# Side-chain substitutions in a minibinder against a Nocardia DUF4351 protein

The surface that the binder covers lies mainly near the target's N-terminus, where helices present aliphatic side chains and a tyrosine, bordered by acidic residues and short loops. A more distant helical stretch adds a leucine and arginines. The target is a DUF4351 domain-containing protein from Nocardia, and the binder is a three-helix design of 93 residues. All structures and outcomes described here are computed, and none has been measured.

Target sequence: MIDDLRALLSGPDGKVEFQAAMTYVMTVGDTAEADLVPVIDQLGPPAKEIFVTTAERLRAEGEARGEARGEARGEARGEARGEARGRAEALIELLTLKFAPLPTHITETVHSGTTEQVHTWTARILTATTLDEIFT

Starting binder sequence: SRSPEYRLRLIRFALRGIDEGERRADRVPPSNLRPPAEAMLQLYEHASGGREPPVRLAPGPFASDAALVAEVKRVLRELKRHFARLLREVEAA

Modelled complex:
Amino acid sequence: MIDDLRALLSGPDGKVEFQAAMTYVMTVGDTAEADLVPVIDQLGPPAKEIFVTTAERLRAEGEARGEARGEARGEARGEARGEARGRAEALIELLTLKFAPLPTHITETVHSGTTEQVHTWTARILTATTLDEIFT
Amino acid sequence: SRSPEYRLRLIRFALRGIDEGERRADRVPPSNLRPPAEAMLQLYEHASGGREPPVRLAPGPFASDAALVAEVKRVLRELKRHFARLLREVEAA
């Protein structure tokens, strides 16, 4: 393996051919990433650059594919986030109607609030006379 | 330009890699199945002096992960035949 990789790296289009070989070894090869590191170190800096770049590309592709599958499975989570955002936006509207103009830190506080906090703050609007009474 | 020795080394690397890939493709995460097939297609293009690869990887979508694995194995099997032919051509030269 190392002799073949060294020869590819030194070839006339060596970086391209080495990149393809490295992609293949890192995906279907029997060698774990941790066991490849000593081999790459022996081959030197150009090989290390290609190894790191290849690992990053493969990780990004795995994340992109996992996200696509997760979207189908995560519909309930996405609906929960949408509901939380909607509640925060409704609270900001009510605060604006009653206490306009709102300081920027209030908007940030509302967006950072938990579901329970936002619910509590919304209930307090009915009786509060100041913004401070809501967020205490 | 590529010497016959370099081309033979590249072809032999590809043939060994294909045998390993056929055995291991069903153990590879699905997100990592297209890159090795594309890598072997690229290695064929280089080893052949720029010939278009004689087989293509289907673009998808695939009905299942098993269908993707089967397609990758098909491409590797086809490429094995073409690399073996190319090996004989370079050895005869």
């Amino acid at each position: 393996m190392i002799d073949d990789l060294r020869a590819l790296l030194s070839g006339p289009d060596g970086k391209v051919e080495f990149q393809a070989a490295m992609t293949y070894v890192m995906t279907v090869g029997d060698t774990a990433e941790a066991d490849l590191v000593p081999v790459i170190d022996q081959l030197g800096p150009p090989a290390k650059e290609i190894f790191v770049t290849t690992a990053e590309r493969l990780r990004a592709e795995g994340e992109a594919r996992g996200e696509a599958r997760g979207e189908a499975r995560g519909e309930a989570r996405g609906e929960a986030r949408g509901e939380a955002r909607g509640r925060a936006e409704a609270l900001i509207e009510l605060l604006t109607l009653k206490f306009a103009p709102l300081p920027t830190h209030i908007t940030e506080t509302v967006h950072s609030g938990t579901t329970e906090q936002v619910h509590t703050w919304t209930a307090r609007i009915l009786t509060a006379t100041t913004l401070d009474e809501i967020f205490t | 330009s590529r010497s016959p020795e370099y081309r033979l080394r590249l072809i032999r690397f590809a043939l060994r890699g294909i045998d390993e890939g056929e055995r291991r493709a069903d153990r590879v995460p699905p997100s990592n199945l297209r890159p090795p097939a594309e890598a072997m297609l690229q290695l064929y293009e280089h080893a052949s002096g720029g010939r278009e690869p004689p087989v293509r990887l289907a673009p998808g979508p695939f009905a299942s992960d098993a269908a993707l694995v089967a397609e990758v194995k098909r491409v590797l099997r086809e490429l094995k035949r073409h690399f073996a032919r190319l090996l004989r051509e370079v050895e005869a030269a």

In the starting model, the binder's first helix runs from target Leu8 and Asp4 towards target Asp30, while its second lies along target Val16, Ala20, Tyr24 and Thr27. Each mutant is compared with the parent, meaning the best design up to that point. Substitutions are always in the binder, as is any residue not marked as the target's.

## 1. Gly17Tyr + His46Arg + Leu76Tyr

This mutant ranks far lower than the starting design. In the parent, the Gly17 backbone hydrogen-bonds to target Tyr24, Leu76 grazes the same ring, and His46 hydrogen-bonds to target Glu17. The mutant cannot be placed reliably, so its contacts are unknown. Two added aromatic rings may crowd target Tyr24, but no single substitution can be blamed.

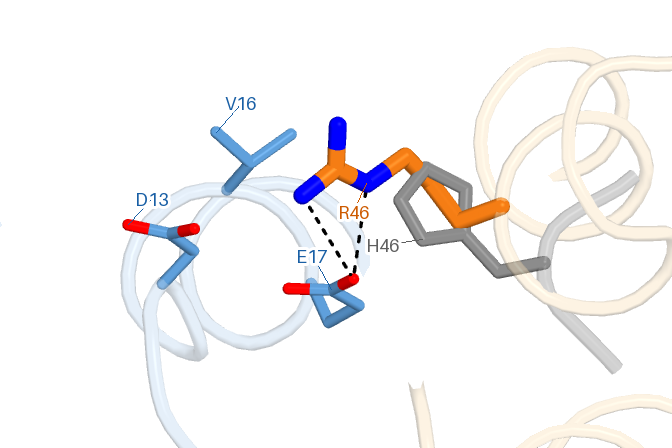
His46Arg beside target Asp13, Val16 and Glu17, with the old side chain in gray, the new one in orange and target residues in blue. Dashes in these pictures mark polar contacts in a single prediction; only those that persist from model to model count as bonds in the text.

## 2. Arg9Trp + Arg16Ile + Arg24Ala + Pro30Ala

Predicted affinity decreases sharply, and the model finds no dependable binding arrangement. The parent's Arg9 and Arg16 form salt bridges with target Asp4, and Arg24 forms one with target Asp30, whereas Pro30 is peripheral. Neutral replacements cannot supply this charge pairing, a plausible cause of the decline.

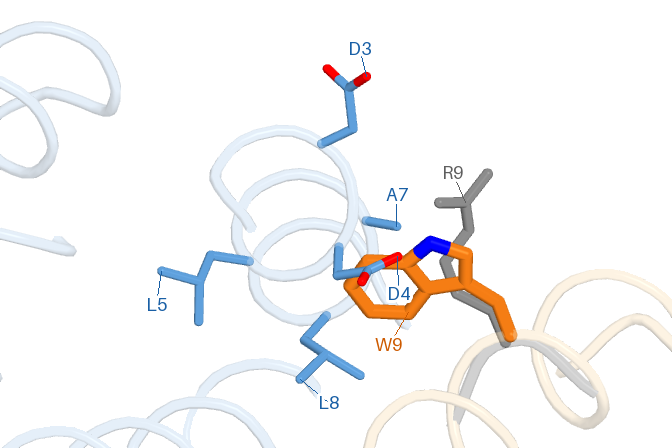
Arg9Trp, laid onto the parent's pose, near target Asp4, Ala7 and Leu8.

## 3. Arg2Tyr + Gly17Gln + Pro36Gly

The mutant outperforms the parent in silico. Tyr2 trades the arginine's salt bridges with target Asp13 and Glu17 for hydrogen bonds, and lies against both residues and target Pro12. In the first helix, Gln17 keeps the backbone hydrogen bond to target Tyr24 and adds side-chain packing. Gly36 gives up most of the proline's contact with target Tyr24, Thr27 and Val28, while Phe13 now reaches target Leu5 and Leu8.

Better packing along the first helix may outweigh the loss on the second, although the individual contributions are unresolved. All three substitutions are carried forward.

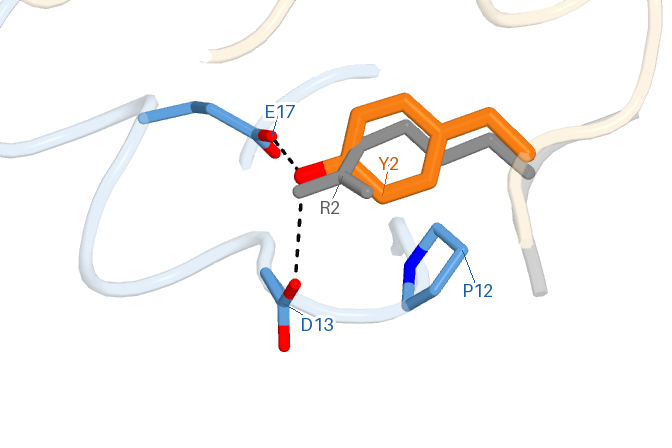
Arg2Tyr with target Pro12, Asp13 and Glu17.

## 4. Arg9Asp + Arg16Leu

By the model, this mutant is much less likely to bind. Both arginines pair with target Asp4 in the parent. Asp9 only brushes target Ala7, and Leu16 has no lasting contact. As in mutant 2, the acid is left without these partners, and here a negative charge is introduced nearby, which suggests that this edge of the site prefers a basic binder surface.

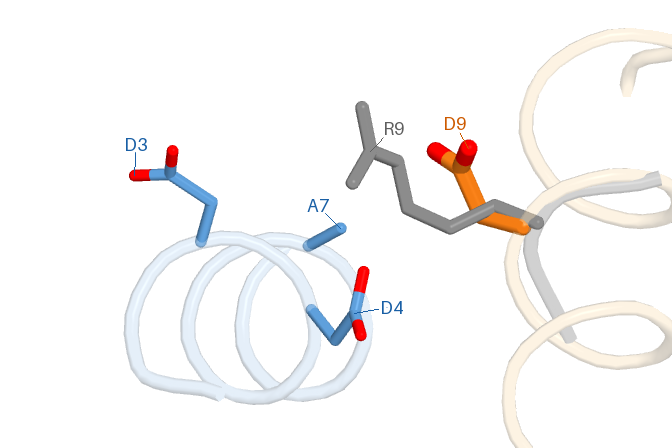
Arg9Asp near target Asp3, Asp4 and Ala7.

## 5. Ile18Tyr + Val28Met + Ala39Ser + Asp65Glu

The combination underperforms badly in silico and yields no trustworthy complex. In the parent, Ala39 sits against target Ala20, Thr23 and Tyr24, and the binder's Val28 meets the target's Val28. Ile18 skims target Tyr24, and Asp65 pairs with target Arg65 and Arg69. Serine could put an unsatisfied hydroxyl into a snug site, but any of the three larger side chains might also interfere.

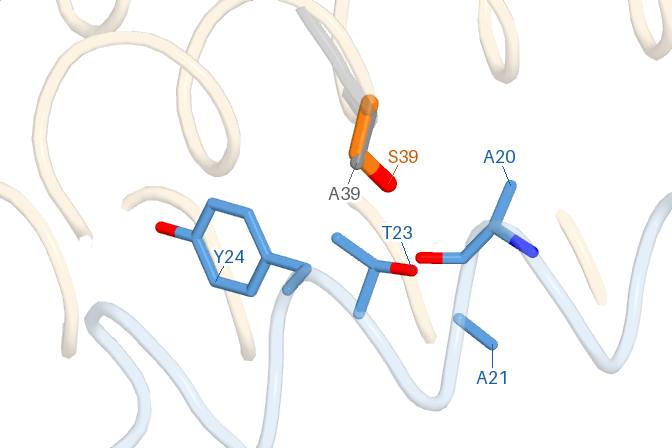
Ala39Ser, overlaid on the parent's pose, with target Ala20, Thr23 and Tyr24.

## 6. Pro30Gly + Asn32Phe + Ala39Ile

A large decrease in predicted affinity follows, with the binder's position left uncertain. Phenylalanine cannot reproduce the side-chain hydrogen bonding of Asn32, which bonds to the backbone of target Thr27 in the parent. Isoleucine may be too bulky for the space that Ala39 fills. Pro30 has little target contact, though glycine there could loosen the start of the second helix.

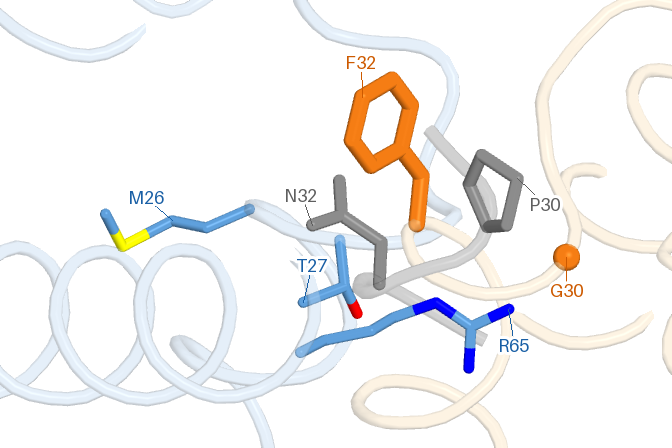
Asn32Phe and Pro30Gly, superposed on the parent's pose, near target Met26, Thr27 and Arg65.

## 7. Phe13Trp + Pro35Ser

This pair ranks far below the parent. Trp13 retains contact with target Asp4 and Ala21 and reaches target Val25, but loses the phenylalanine's packing on target Leu5 and Leu8. Ser35 exchanges nonpolar contact with target Leu58 for a hydrogen bond to target Glu61. Hydrogen bonds to target Tyr24, Thr27 and Asp30 also disappear, suggesting that the binder sits less well as a whole.

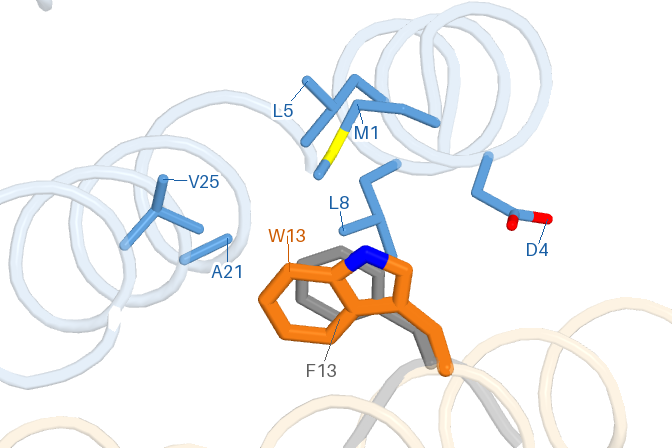
Phe13Trp among target Asp4, Leu5, Leu8, Ala21 and Val25.

## 8. Leu8Ala + His46Ala

Predicted affinity is essentially unchanged, and the parent is retained. Binder position 8 makes no persistent target contact with either side chain. Ala46 still touches target Glu17, but lacks the histidine's hydrogen bond to it and its packing on target Val16. Those interactions therefore appear dispensable in this background.

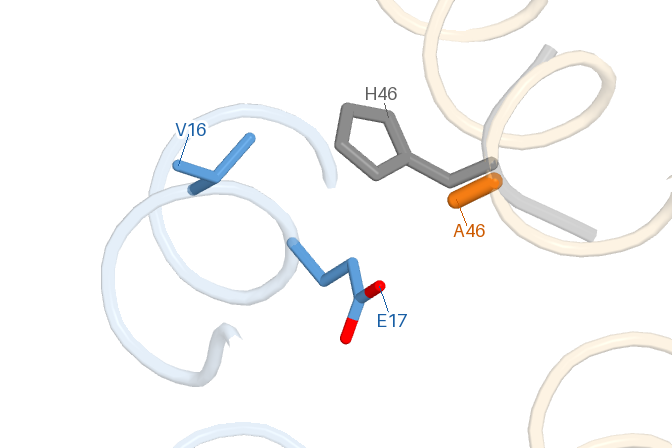
His46Ala beside target Val16 and Glu17.

## 9. Gln17Lys + Glu20Met + Pro35Asp + Ala39Ser

The model considers this mutant far less likely to bind. Lys17 preserves the glutamine's contacts with target Tyr24, but Met20 loses the hydrogen bond to the backbone of target Asp30. Asp35 remains against target Leu58 while bringing a negative charge close to target Glu61, and Ser39 no longer packs on target Tyr24. The salt bridge from Arg24 to target Asp30 is also lost. Repulsion and poorer packing are both plausible causes.

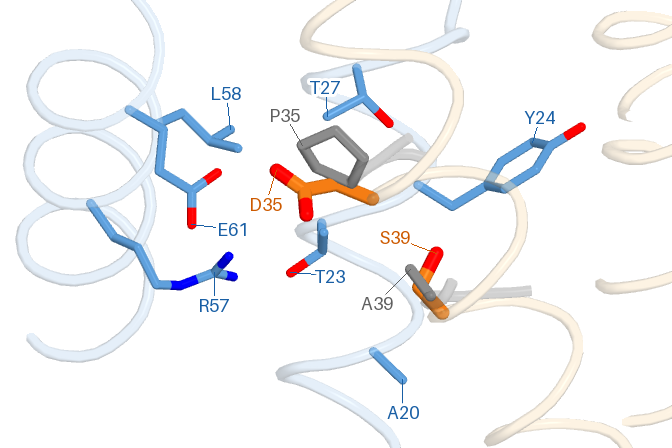
Pro35Asp and Ala39Ser with target Ala20, Thr23, Tyr24, Leu58 and Glu61.

## 10. Tyr6Phe + Ile18Leu + Ser48Ala + Leu76Phe

Predicted affinity increases. The clearest structural gain is on the third helix, where Leu76 scarcely reaches target Tyr24 but Phe76 packs against both it and target Val28. Phe6 loses the hydrogen bond to target Glu17 and contact with target Pro12. Leu18 remains marginal, and position 48 still has no stable target contact.

Fuller burial of the target's hydrophobic patch is a reasonable explanation, although Leu76Phe is not tested alone. This mutant becomes the parent.

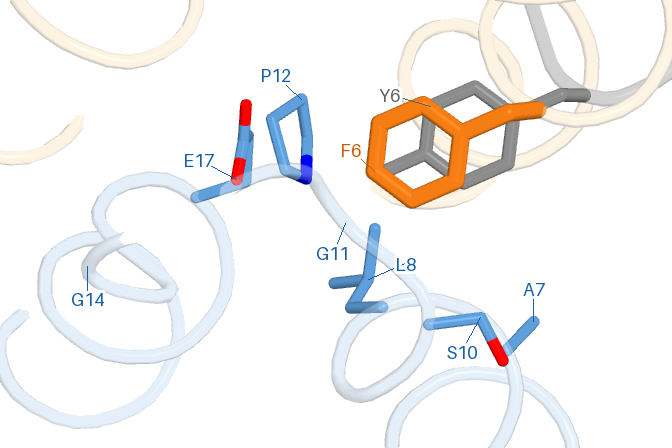
Tyr6Phe near target Leu8, Gly11, Pro12 and Glu17.

## 11. Phe6Tyr + Ser31Gly + His46Ser

The mutant ranks about level with the parent and is not adopted. Tyr6 recovers its hydrogen bond to target Glu17 and its contact with target Pro12. Ser46 also bonds to that glutamate while giving up packing on target Val16, and the Gly31 backbone bonds to target Arg65. The added hydrogen bonds bring no net benefit, perhaps because exposed polar groups are already well satisfied by water.

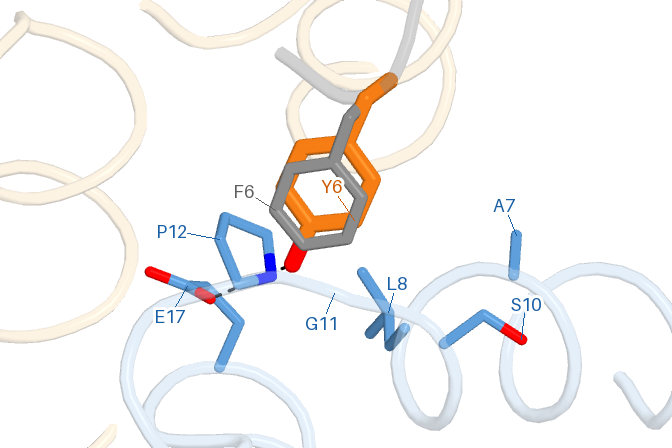
Phe6Tyr with target Leu8, Gly11, Pro12 and Glu17.

## 12. Leu18Ile + Ser31Val

In silico, the mutant performs much like the parent, which stays in place. Either isomer at position 18 only grazes target Tyr24, and Val31 makes slight contact with target Gly62 and Arg65, much as serine does with the latter. Arg24 regains its salt bridge to target Asp30, while Asn32 loses its hydrogen bond to target Thr27. Both substituted positions seem too peripheral for these changes to matter.

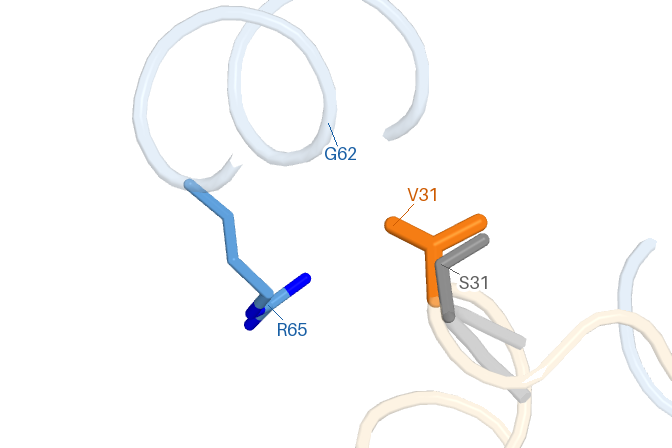
Ser31Val near target Gly62 and Arg65.

## 13. Arg9Leu + Arg24Leu + His46Tyr

Binding becomes much less likely by the model, which gives no reliable placement. In the parent, Arg9 pairs with target Asp4 and bonds to the backbone of target Asp3, while Arg24 bonds to the backbone of target Val28 and Gly29. Leucine side chains can do none of this. Tyr46 also adds bulk beside target Val16 and Glu17, so the arginines may not be the whole explanation.

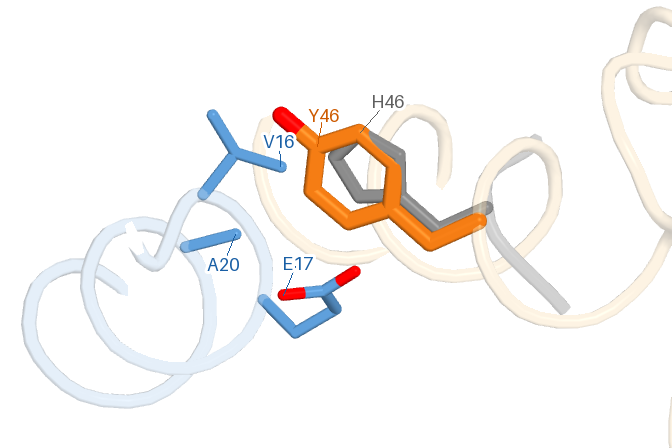
His46Tyr, placed on the parent's pose, near target Val16, Glu17 and Ala20.

## 14. Leu8Ile + Pro35Ile

This mutant ranks lower than the parent. Ile35 packs on target Thr27, Leu58 and Glu61, which the proline touches only lightly. However, Asn32 loses its hydrogen bond to target Thr27, and Phe76 loses contact with target Val28. Because binder position 8 stays clear of the target and accepts alanine in mutant 8, Pro35Ile is the likelier cause, possibly by shifting the neighbouring interface.

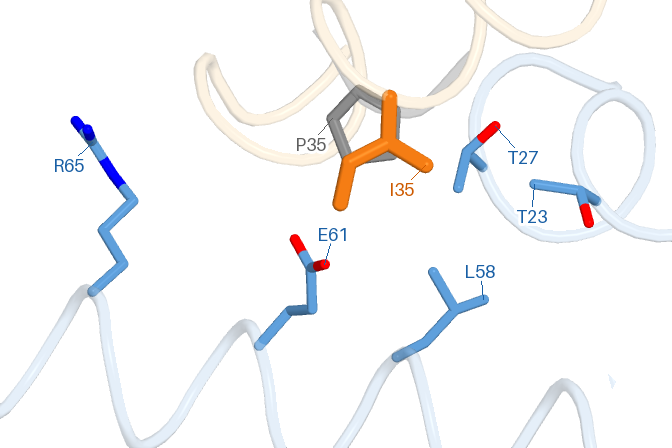
Pro35Ile with target Thr27, Leu58 and Glu61.

## 15. Tyr2His + Phe6His + Arg16Ile + Leu18Glu

Predicted affinity decreases steeply. Both histidines hydrogen-bond to target Glu17, and His2 also bonds to target Asp13, but neither packs against the glutamate as the former rings do. Glu18 remains marginal. Ile16 makes no sustained contact, and Arg9 also loses its salt bridge, so target Asp4 is deprived of both arginines. The new hydrogen bonds apparently cannot compensate for the lost packing and charge pairing.

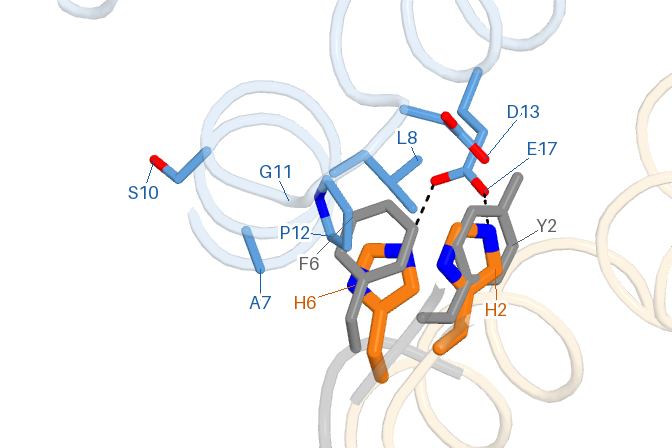
Phe6His and Tyr2His near target Leu8, Pro12, Asp13 and Glu17.

## 16. His46Gln + Phe76Tyr

The mutant falls far behind the parent in silico, and no credible complex emerges. The parent's His46 rests on target Val16 and Glu17, and its Phe76 on target Tyr24 and Val28. Since position 46 accommodates alanine and serine, suspicion falls on Tyr76, also present in mutant 1, whose hydroxyl may fit poorly in a hydrophobic contact. An effect of Gln46 cannot be excluded.

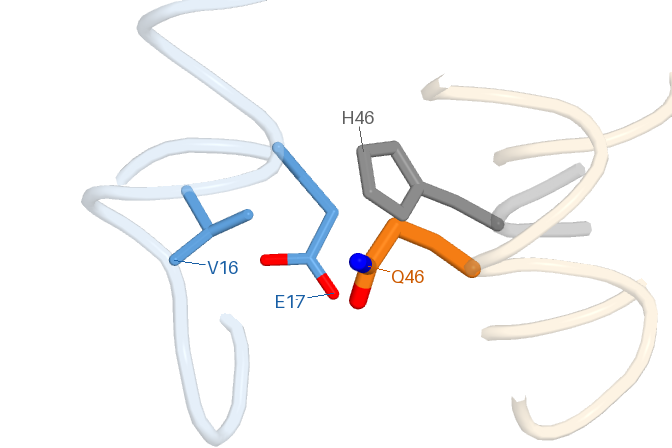
His46Gln beside target Val16 and Glu17.

## 17. Phe6Tyr + Leu10Ile

By the model, this mutant is more likely to bind, and both substitutions are kept. Tyr6 restores the hydrogen bond to target Glu17 and packing on target Pro12. Ile10 lies against target Glu17, whereas the leucine contacts target Leu8. His46 also regains its hydrogen bond to the glutamate, and Ala39 packs on target Ala20.

Phe6Tyr gives no net gain in mutant 11, so the improvement may depend on Ile10 or on the pair together, perhaps through closer enclosure of target Glu17.

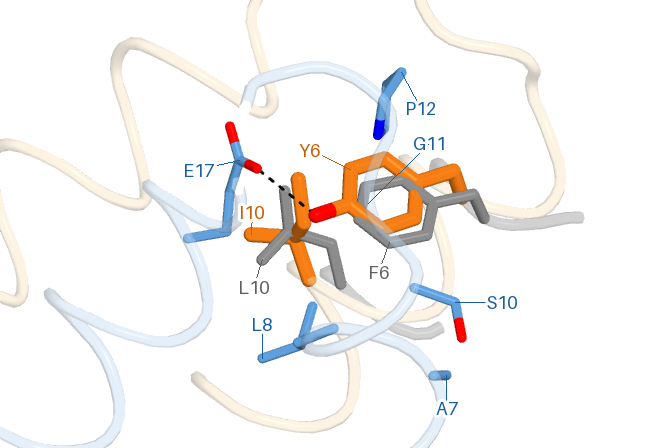
Phe6Tyr and Leu10Ile with target Leu8, Gly11, Pro12 and Glu17.

## 18. Pro35Arg + Leu43Tyr

The ranking drops greatly. Arg35 gains a salt bridge with target Glu61 but approaches the like charge of target Arg65. Tyr43 extends the leucine's contacts to target Leu8 and Ala21, while Tyr6 loses target Leu8, Phe13 loses target Val25, and Arg24 no longer packs on target Val28. The larger side chains may be making their contacts at the expense of established ones.

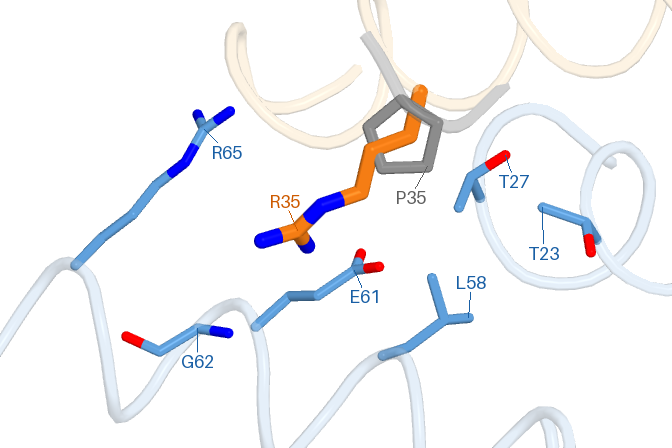
Pro35Arg near target Thr27, Leu58, Glu61 and Arg65.

## 19. Ile10Leu + Arg16Lys + Ser64Asn + Phe76Tyr

This mutant substantially underperforms the parent in silico. Leu10 returns from target Glu17 to target Leu8, and position 64 remains away from the interface. Lys16 keeps the positive charge but not the salt bridge to target Asp4, suggesting that arginine's reach or geometry matters. Tyr76 holds target Tyr24 but loses target Val28, consistent with the earlier doubts about this hydroxyl. The effects cannot be separated.

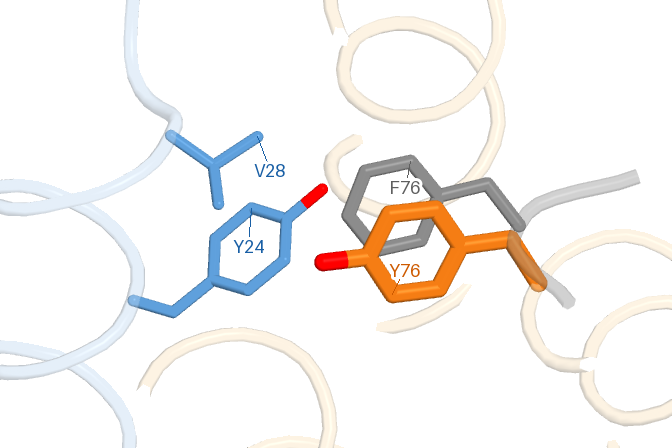
Phe76Tyr with target Tyr24 and Val28.

## The final design and the preferences of the target

The best design is mutant 17, which ranks far above the start and has a confidently predicted interface. It carries Arg2Tyr + Leu10Ile + Gly17Gln + Ile18Leu + Pro36Gly + Ser48Ala + Leu76Phe, with position 6 back at its original tyrosine.

Final binder sequence: SYSPEYRLRIIRFALRQLDEGERRADRVPPSNLRPGAEAMLQLYEHAAGGREPPVRLAPGPFASDAALVAEVKRVFRELKRHFARLLREVEAA

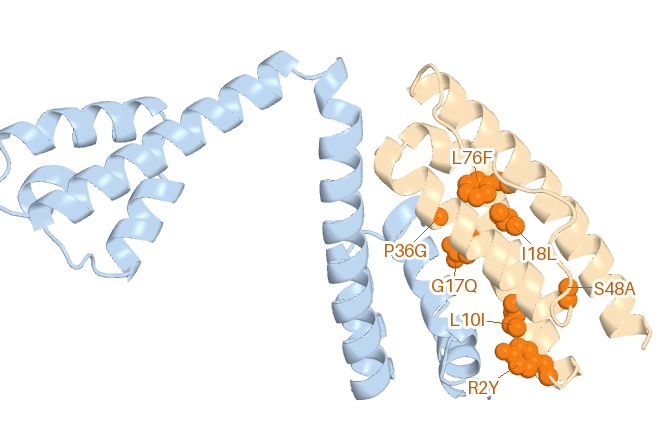
The final complex, with the target in pale blue, the binder in pale orange and side chains that differ from the start as orange spheres.

The predictions favor a closely fitted, largely nonpolar centre. Phe13 covers target Leu5, Leu8, Ala21 and Val25, while Gln17, Ala39, Met40 and Phe76 surround target Tyr24, with Phe76 also reaching target Val28. Ala39 and Leu43 suit the shallow surface at target Ala20, and Pro35 meets target Leu58. Around target Pro12 and Glu17, the preferred arrangement is Tyr2, Tyr6 and Ile10, combining packing with hydrogen bonds.

At the edges, the model favors Arg16 paired with target Asp4, and Arg24 and Asn32 bonded to the target backbone from Thr27 to Gly29. Arg9 also appears worth keeping, although it contacts only target Ala7 in the final model. Binder positions 8 and 31 have some freedom, position 18 takes leucine or isoleucine, and position 46 accepts small residues.

The changes to avoid, all inferred from combined substitutions, are replacing those three arginines or Pro35, enlarging Phe13, Ala39 or Leu43, and adding a hydroxyl at position 39 or 76. In these predictions, a new contact is of little value when it comes with the loss of the existing fit.